The starting design was a 71-residue minibinder that laid two helices against its target, a PIN domain-containing protein from Verrucomicrobiota.

Target sequence: MQTVYIETTIPSYLGAHPSRQEPMATHQQRTHEWWSQHRHRFLLYSSAFVRGEAAGGDPAAAQRRLAYLTPLPELDVPLELDQLEADLIQLFRLPPSAATDASHLGMAMLHQMDYLLTWNFRHLANATLQKDLHEYCLYHNLHFPIVCTPETLIQLQP

Starting design: SAEERKRAAKRRLRELQGEAARAFAEDVRRAAEEHPDLSEEERVEESMRLLAKQTGKLLRQLRKEFPKEYQ

Computed backbone of the complex, before any changes:
């Protein structure tokens, strides 16, 4: 059964109050659809980095996000993560405000996750990242995940 | 053997990921050239659509070649 790393934007959309504005409303709907009707097809994992991000901000919102994460097993943090984070930050020229994005990616890579499920297109799912990440993984003989959205996994029907 | 099939599937996945990543980058480049006036939000939405297209093609091909490994 295929594995999915649940990045913080997923519980954020699940715990958010419904929006009437597009594209937020559609993204929320697709995330809830995947979570309620499709997640059983996969093995889902979280991490301390996802839990830490989900715990921030407004306490009521944080509690809603954390409720979705609490049942999920958390991946252990490998010793190699610190160096891999540094390499990824340099490779993609990530700003300090996006350092945790490198943590998510490094965790999914080191644990050989089949999918990294996210809505974060600025740092995790953009075209430059996908091309450069593939090249990086080839040179270093690393496995890397298929970065995708809930809509992608919904459309992945038998 | 089943282990040989799994290793072959992983090698094939890496090839298809490379093809998809290059195709995605080209799609985004072309979209930016054809529609230079898109807002940031519109460009993000277009990128999501283009990624879904290339990832969908990759996964359909994997399922065709490795139906037991990629259900």
């Amino acid at each position: 059964m295929q594995t999915v790393y649940i990045e913080t934007t997923i519980p954020s959309y699940l715990g958010a109050h419904p929006s009437r504005q597009e594209p937020m409303a559609t993204h929320q709907q697709r995330t809830h659809e995947w979570w309620s009707q499709h997640r059983h097809r996969f093995l889902l994992y979280s991490s301390a980095f996802v839990r830490g991000e989900a715990a921030g901000g407004d306490p009521a919102a944080a509690q809603r996000r954390l409720a979705y994460l609490t049942p999920l097993p958390e991946l252990d943090v490998p010793l190699e993560l610190d160096q891999l984070e540094a390499d990824l930050i340099q490779l993609f020229r990530l700003p300090p405000s996006a350092a945790t994005d490198a943590s998510h990616l490094g965790m999914a890579m080191l644990h050989q996750m089949d999918y990294l499920l996210t809505w974060n297109f600025r740092h995790l799912a953009n075209a430059t990242l996908q091309k450069d990440l593939h090249e990086y993984c080839l040179y270093h003989n690393l496995h890397f995940p298929i970065v995708c959205t809930p809509e992608t996994l919904i459309q992945l029907q038998p | 053997s089943a282990e040989e099939r799994k290793r072959a599937a992983k090698r094939r996945l890496r090839e298809l990921q490379g093809e998809a990543a290059r195709a995605f980058a080209e799609d985004v480049r072309r979209a930016a050239e054809e529609h230079p006036d898109l807002s940031e939000e519109e460009r993000v939405e277009e990128s999501m659509r283009l990624l879904a297209k290339q990832t969908g093609k990759l996964l359909r091909q994997l399922r065709k070649e490795f139906p037991k490994e990629y259900q």

On the binder's first helix, Leu13, Arg14 and Gln17 met the target between Asn141 and Ile146, while Phe24 and Val28 rested on target Ala127. The second helix ran from target Pro23, His27 and Arg122, past Phe121, to Tyr115 and Leu156. All structures were computed rather than measured, as was every judgment that a replacement strengthened, weakened or maintained binding. Each round altered the working design, the best obtained up to that point, and was compared with it.

Round 1 placed A21E in the first helix, and the variant ranked far worse. Binder Ala21 had only grazed target Gln130 and Lys131, and with glutamate there the complex could not be modelled with confidence. The site may have lacked room for a longer, charged side chain, but no reliable contacts were available to show this. Alanine was retained.

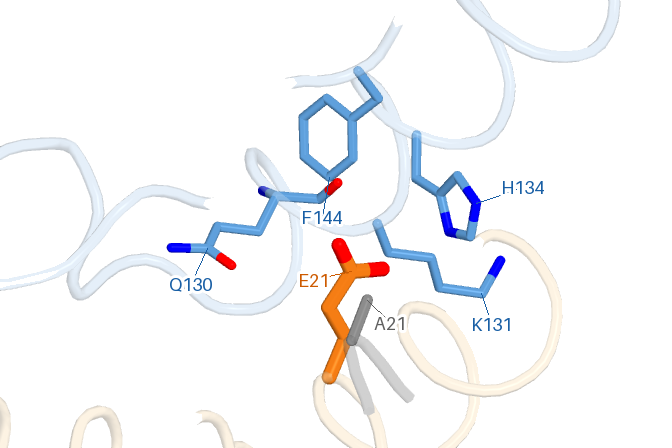
A21E near target Gln130, Lys131, His134 and Phe144, with the old side chain in gray, the new one in orange and target residues in blue. Only one of the repeated predictions is pictured each time, with dashes for its possible hydrogen bonds; a bond that most other predictions lack is treated as absent in the text.

Round 2 combined E45I and L59I in the second helix and ranked worse. Binder Ile45 still lay against target Pro23 but could not form the glutamate's hydrogen bond to His27. Binder Ile59 kept the leucine's contacts with target Tyr115 and Leu156 and added Ile146. The lost hydrogen bond was a plausible cost, although the two effects could not be separated, and neither replacement was kept.

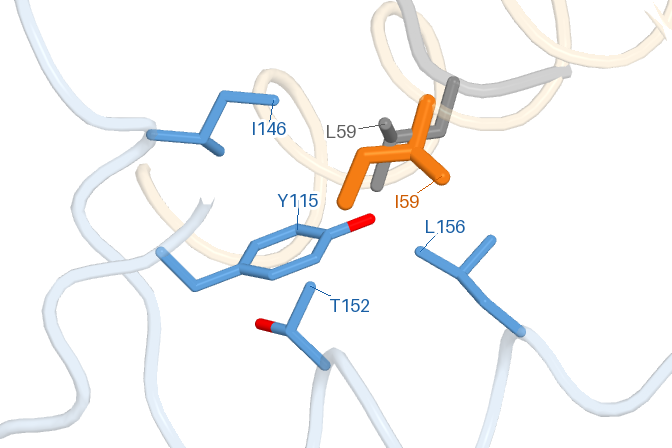
L59I with target Tyr115, Ile146, Thr152 and Leu156.

With G56V, in round 3, the design was expected to be a much stronger binder. Gly56, in the second helix, had made no consistent contact, and valine only brushed target Thr152, Gln155 and Leu156. Elsewhere, binder Gln17 stopped packing against target Phe144. These contacts hardly accounted for so large a gain. Because glycine's flexibility disfavors helices, its removal may have steadied this part of the binder. G56V entered the working design.

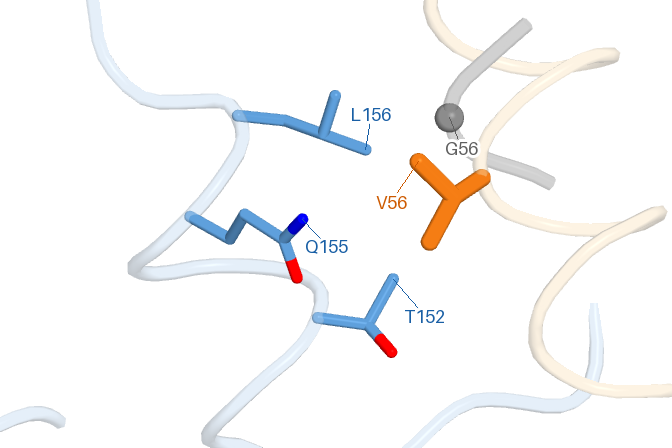
G56V facing target Thr152, Gln155 and Leu156.

Round 4 tested L62I, which ranked far worse. Binder Leu62, late in the second helix, had lightly touched target Ile146, whereas isoleucine made no lasting contact. Binder Phe24 also lost target Asn126, though new contacts appeared elsewhere. The interface did not explain the size of the drop; isoleucine, which branches close to the backbone, may have fitted the binder's own structure less well. Leucine stayed.

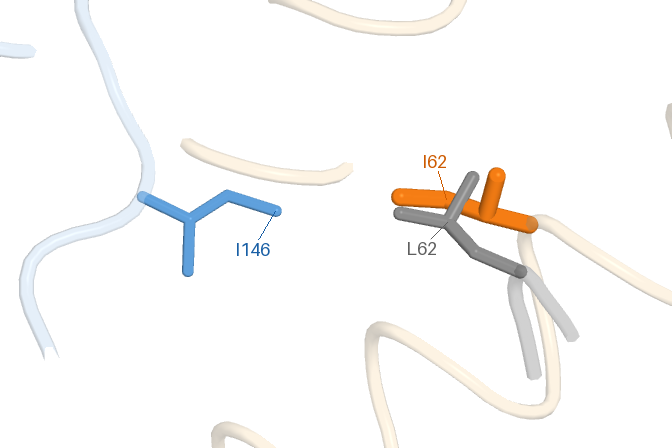
L62I beside target Ile146.

L51V followed in round 5 and was expected to give a weaker binder. From the middle of the second helix, Leu51 had reached target Leu124, Ala125 and Gln130. Valine met Phe121 and Leu129 instead, and binder Phe24 and Val28 both came away from target Ala127. The smaller side chain apparently filled this largely nonpolar patch less well and let the neighboring packing shift, so it was dropped.

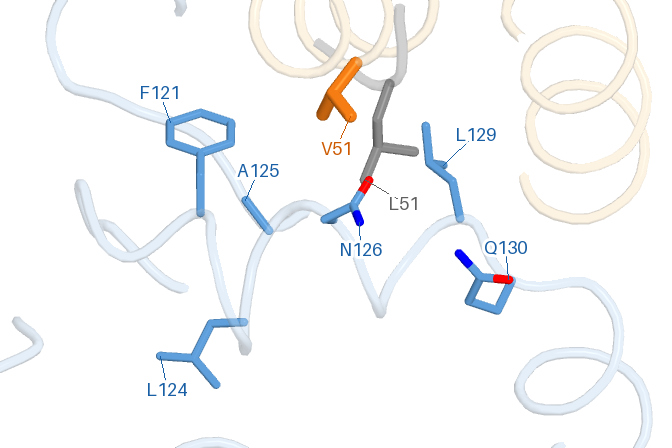
L51V among target Phe121, Leu124, Ala125, Asn126, Leu129 and Gln130.

Round 6 introduced V44I and R63Q toward opposite ends of the second helix, and the pair ranked better. Binder Ile44 lay against target Arg122 as valine had, with slightly more nonpolar surface to offer. Binder Arg63 had packed on target Leu156 and hydrogen-bonded to its backbone, but had also sat near the positive charge of target Arg41. Neutral glutamine gave up the packing and kept the hydrogen bond. Relief of repulsion was a reasonable explanation, although neither replacement was tested alone. Both were carried forward.

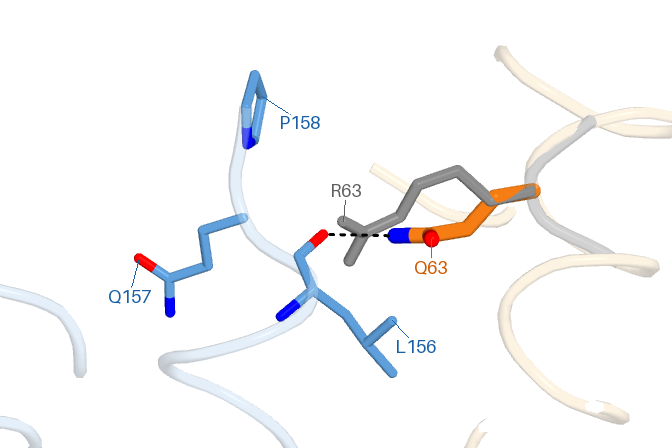
R63Q near target Leu156, Gln157 and Pro158.

In round 7, F24Y together with R60W ranked worse. Binder Phe24 had spread across target Ala125, Asn126, Ala127 and Gln130. Tyrosine hydrogen-bonded to the Ala125 backbone but packed only on the last two of these. In the second helix, Arg60 had rested on target Leu156, while tryptophan merely skimmed Gln155 and Leu156. The new hydrogen bond may not have repaid the looser packing at the two sites, and both replacements were discarded.

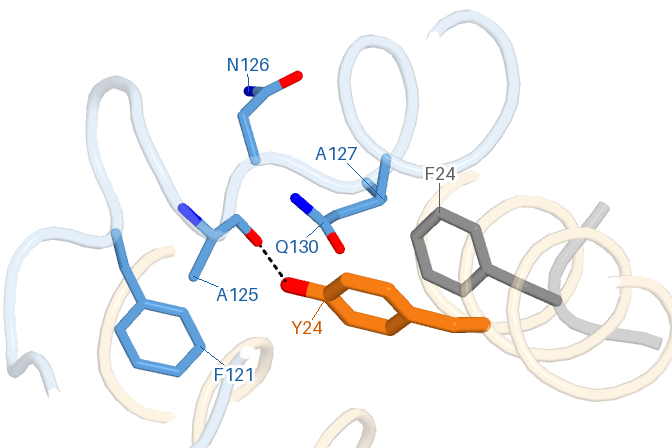
F24Y with target Phe121, Ala125, Asn126, Ala127 and Gln130.

Round 8 made the replacement L13K, and a weaker binder was predicted. Leu13, in the first helix, had covered Ile146 on a target strand, whereas lysine found no stable partner. The neighboring binder Arg14 also lost its hydrogen bond to the backbone of target Leu142. A flexible, charged side chain was probably a poor match for this hydrophobic spot, and leucine remained.

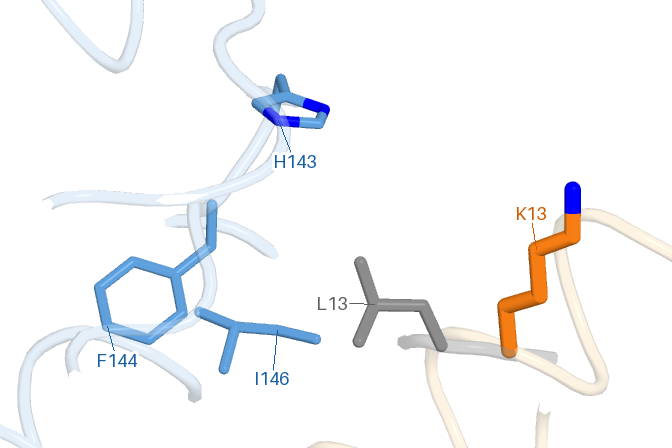
L13K near target His143, Phe144 and Ile146.

K10Y and R60F, paired in round 9, ranked worse. In the first helix, Lys10 had hydrogen-bonded to target Gln112, and tyrosine bonded to His143 instead. Binder Phe60 lay on target Leu156, as arginine had. The first helix gained hydrogen bonds to target His134 and Cys137 but lost the packing of Leu13 on target Ile146 and of Ala21 on target Gln130. That exchange may have been unfavorable, though it could not be assigned to either replacement. The working design was unchanged.

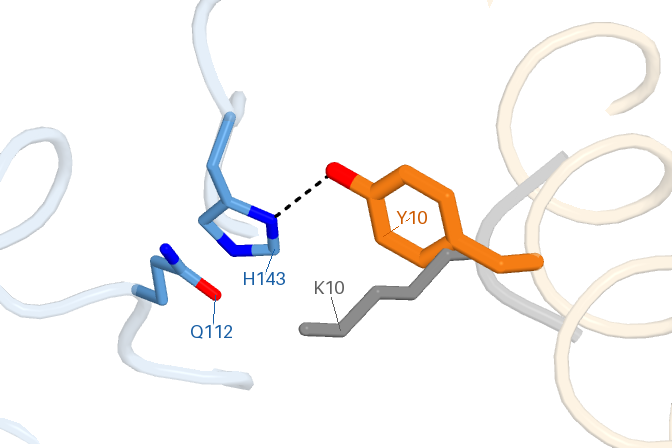
K10Y with target Gln112 and His143.

Round 10 brought together F24E and V56F, and the result was expected to be a much weaker binder. Of the target surface that binder Phe24 had covered, glutamate retained only Ala127. Binder Phe56 settled against target Gln155, while binder Met48 lost target Arg122 and Ala125, and binder Leu51 lost target Leu124. Replacing a broad aromatic contact with a charge was a likely cause, but the added bulk at position 56 could also have contributed. Neither was adopted.

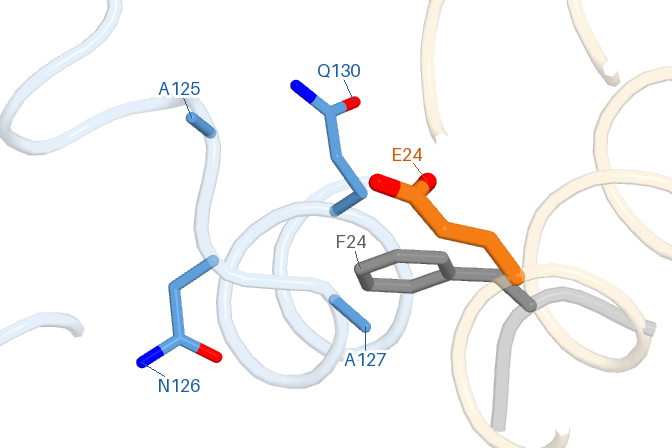
F24E against target Ala125, Asn126, Ala127 and Gln130.

S47V, in round 11, ranked worse. Ser47 of the second helix had sat snugly on target Ala125, whereas valine made only glancing contact with Phe121 and Ala125. Binder Phe24 lost Ala125 as well. The branched side chain may have crowded a close approach that suited a small residue, so serine was kept.

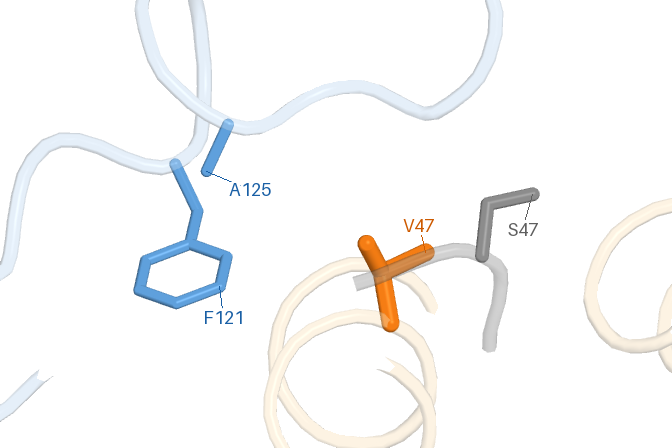
S47V beside target Phe121 and Ala125.

Round 12 joined L59F with Q71N and was expected to yield a weaker binder. Binder Leu59 had bridged target Tyr115, Ile146 and Leu156, but phenylalanine held only Leu156. At the binder's C-terminus, Gln71 had made a backbone hydrogen bond to target Arg41, and Asn71 made no persistent contact. The flat ring seemed to fit the hydrophobic cluster less well than leucine, although either loss could have mattered. Both replacements were set aside.

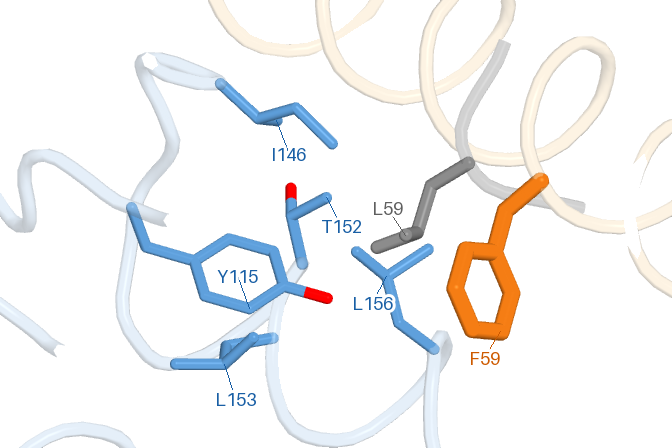
L59F among target Tyr115, Ile146, Thr152, Leu153 and Leu156.

In round 13, A25V ranked worse. Ala25, in the first helix, had scarcely reached target Ala127, while valine packed against both Ala127 and Lys131. This local gain came with the loss of binder Ala21 from target Gln130, Phe24 from target Asn126 and Met48 from target Arg122. The extra bulk may have nudged the binder out of its fit, and alanine was retained.

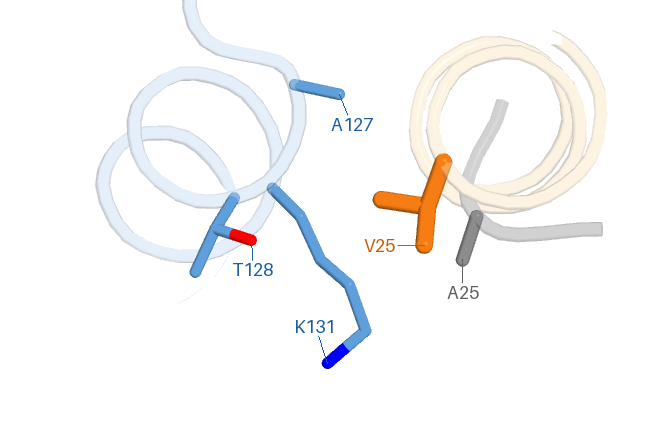
A25V near target Ala127, Thr128 and Lys131.

Round 14 combined G18F and L58F, and the variant ranked far worse. Gly18, in the first helix, had made faint contact with target His134; phenylalanine packed on it and added a backbone hydrogen bond. In the second helix, Phe58 met target Ile146 as leucine had. However, binder Leu13 lost Ile146, and binder Arg14 lost its hydrogen bonds to target Asn141 and Leu142. One or both rings probably displaced the early part of the first helix. Neither was kept.

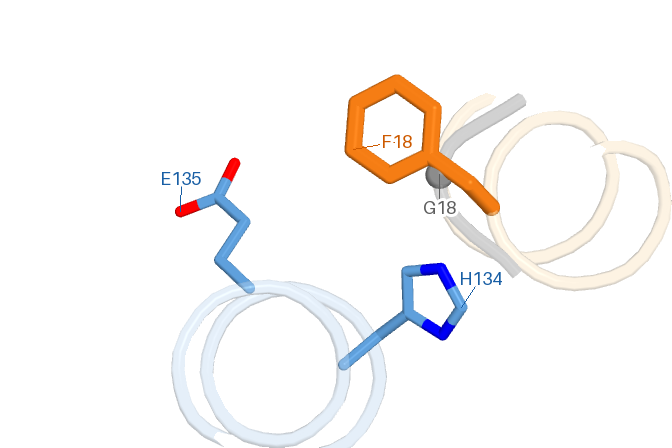
G18F with target His134 and Glu135.

With Q17V and E69S, in round 15, a much weaker binder was expected. Binder Gln17 had hydrogen-bonded to the backbone of target Phe144, which a valine side chain cannot do, and Val17 rested on target His134 instead. The nearby contacts of binder Leu13 with target Ile146 and Arg14 with target Leu142 also disappeared. In the binder's tail, Ser69 preserved the backbone hydrogen bond to target Gln2. This made position 17 the likelier cause, without isolating it, and both replacements were dropped.

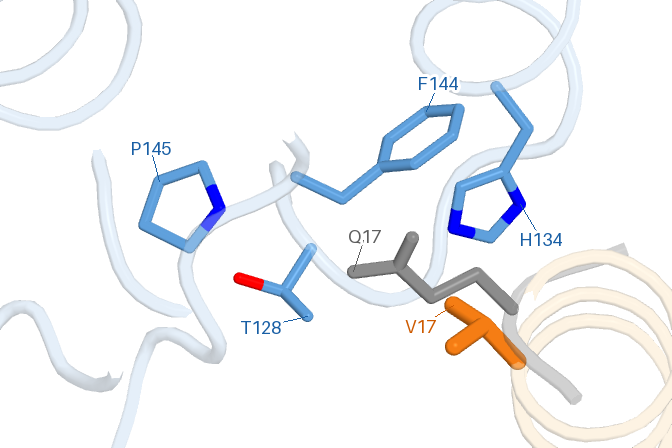
Q17V near target Thr128, His134, Phe144 and Pro145.

Round 16 tested V56E, which ranked about the same. Glutamate lay against target Leu156, where binder Val56 had made only light contact with Thr152, Gln155 and Leu156. That such different side chains performed alike supported the inference that the earlier gain came from removing glycine rather than from a specific hydrophobic fit. Valine stayed in the working design.

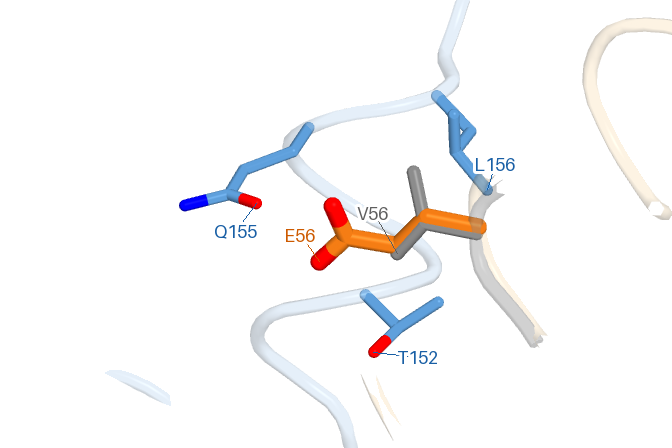
V56E facing target Thr152, Gln155 and Leu156.

L51I, in round 17, left the expected binding essentially unchanged. Binder Ile51 kept the leucine's contacts with target Ala125 and Gln130 and exchanged Leu124 for Phe121. Isoleucine is branched like valine but as large as leucine, which suggested that valine had fallen short in size rather than in shape. Leucine was retained.

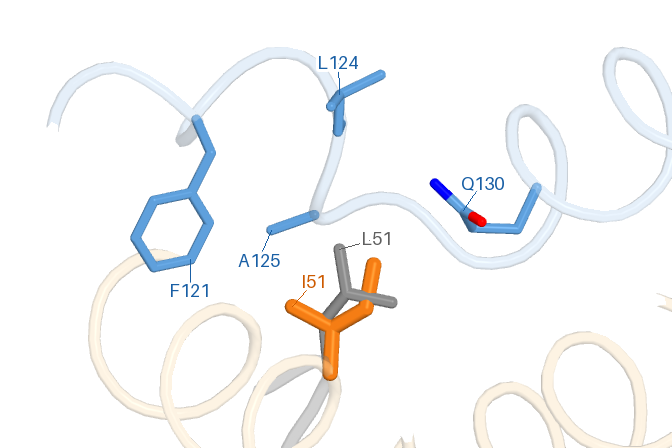
L51I among target Phe121, Leu124, Ala125 and Gln130.

Round 18 introduced L59R, and the design ranked far worse. The binder adopted a different pose, in which Arg59 hydrogen-bonded to the backbones of target Asp114 and Phe144 and packed on Asp114 and Ile146. The leucine's contacts with target Tyr115 and Leu156 were gone. The hydrophobic cluster presumably could not accommodate a charge in the original arrangement, and the replacement was discarded.

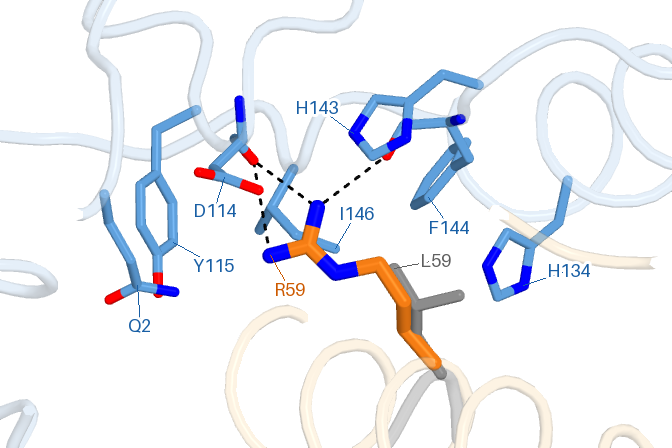
L59R, with the old binder laid onto the new pose, near target Gln2, Asp114, Tyr115, His134, His143, Phe144 and Ile146.

The best design overall was the one reached in round 6, carrying V44I, G56V and R63Q. It ranked far better than the starting design, and its interface was predicted with confidence.

Final design: SAEERKRAAKRRLRELQGEAARAFAEDVRRAAEEHPDLSEEERIEESMRLLAKQTVKLLRQLQKEFPKEYQ

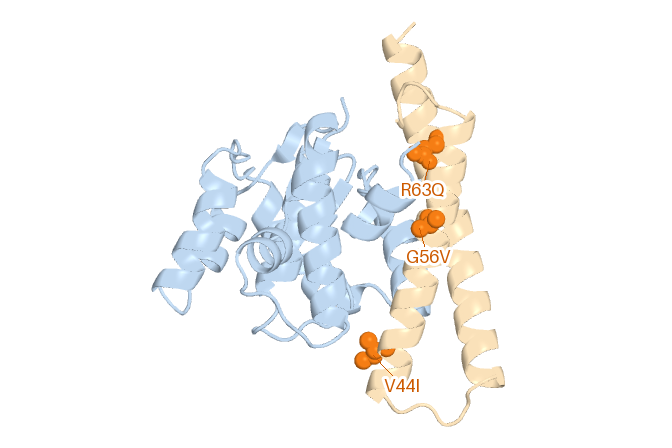
The whole final complex, with the target in pale blue, the binder in pale orange and the side chains that differ from the start as orange spheres.

Taken together, the predictions favored a binder that covered two largely nonpolar target patches. Around target Tyr115, Ile146 and Leu156, they favored leucine at binder positions 13, 59 and 62, with charge disfavored at 13 and 59. Along target Phe121 to Gln130, they favored leucine or isoleucine at binder position 51 and a small residue at 47, with Met48 alongside. Phenylalanine appeared to suit position 24, although its alternatives were tested only in pairs.

The favored polar contacts were hydrogen bonds to the target backbone, from binder Arg14 to Leu142, Gln17 to Phe144 and Gln63 to Leu156. The last of these, accompanied by Ile44, avoided placing a positive charge near target Arg41. Binder position 56 did much better without glycine and accepted either valine or glutamate. The predictions argued against enlarging binder Ala21 or Ala25, and no variant that introduced an aromatic ring ranked better, even when the ring made new contacts of its own.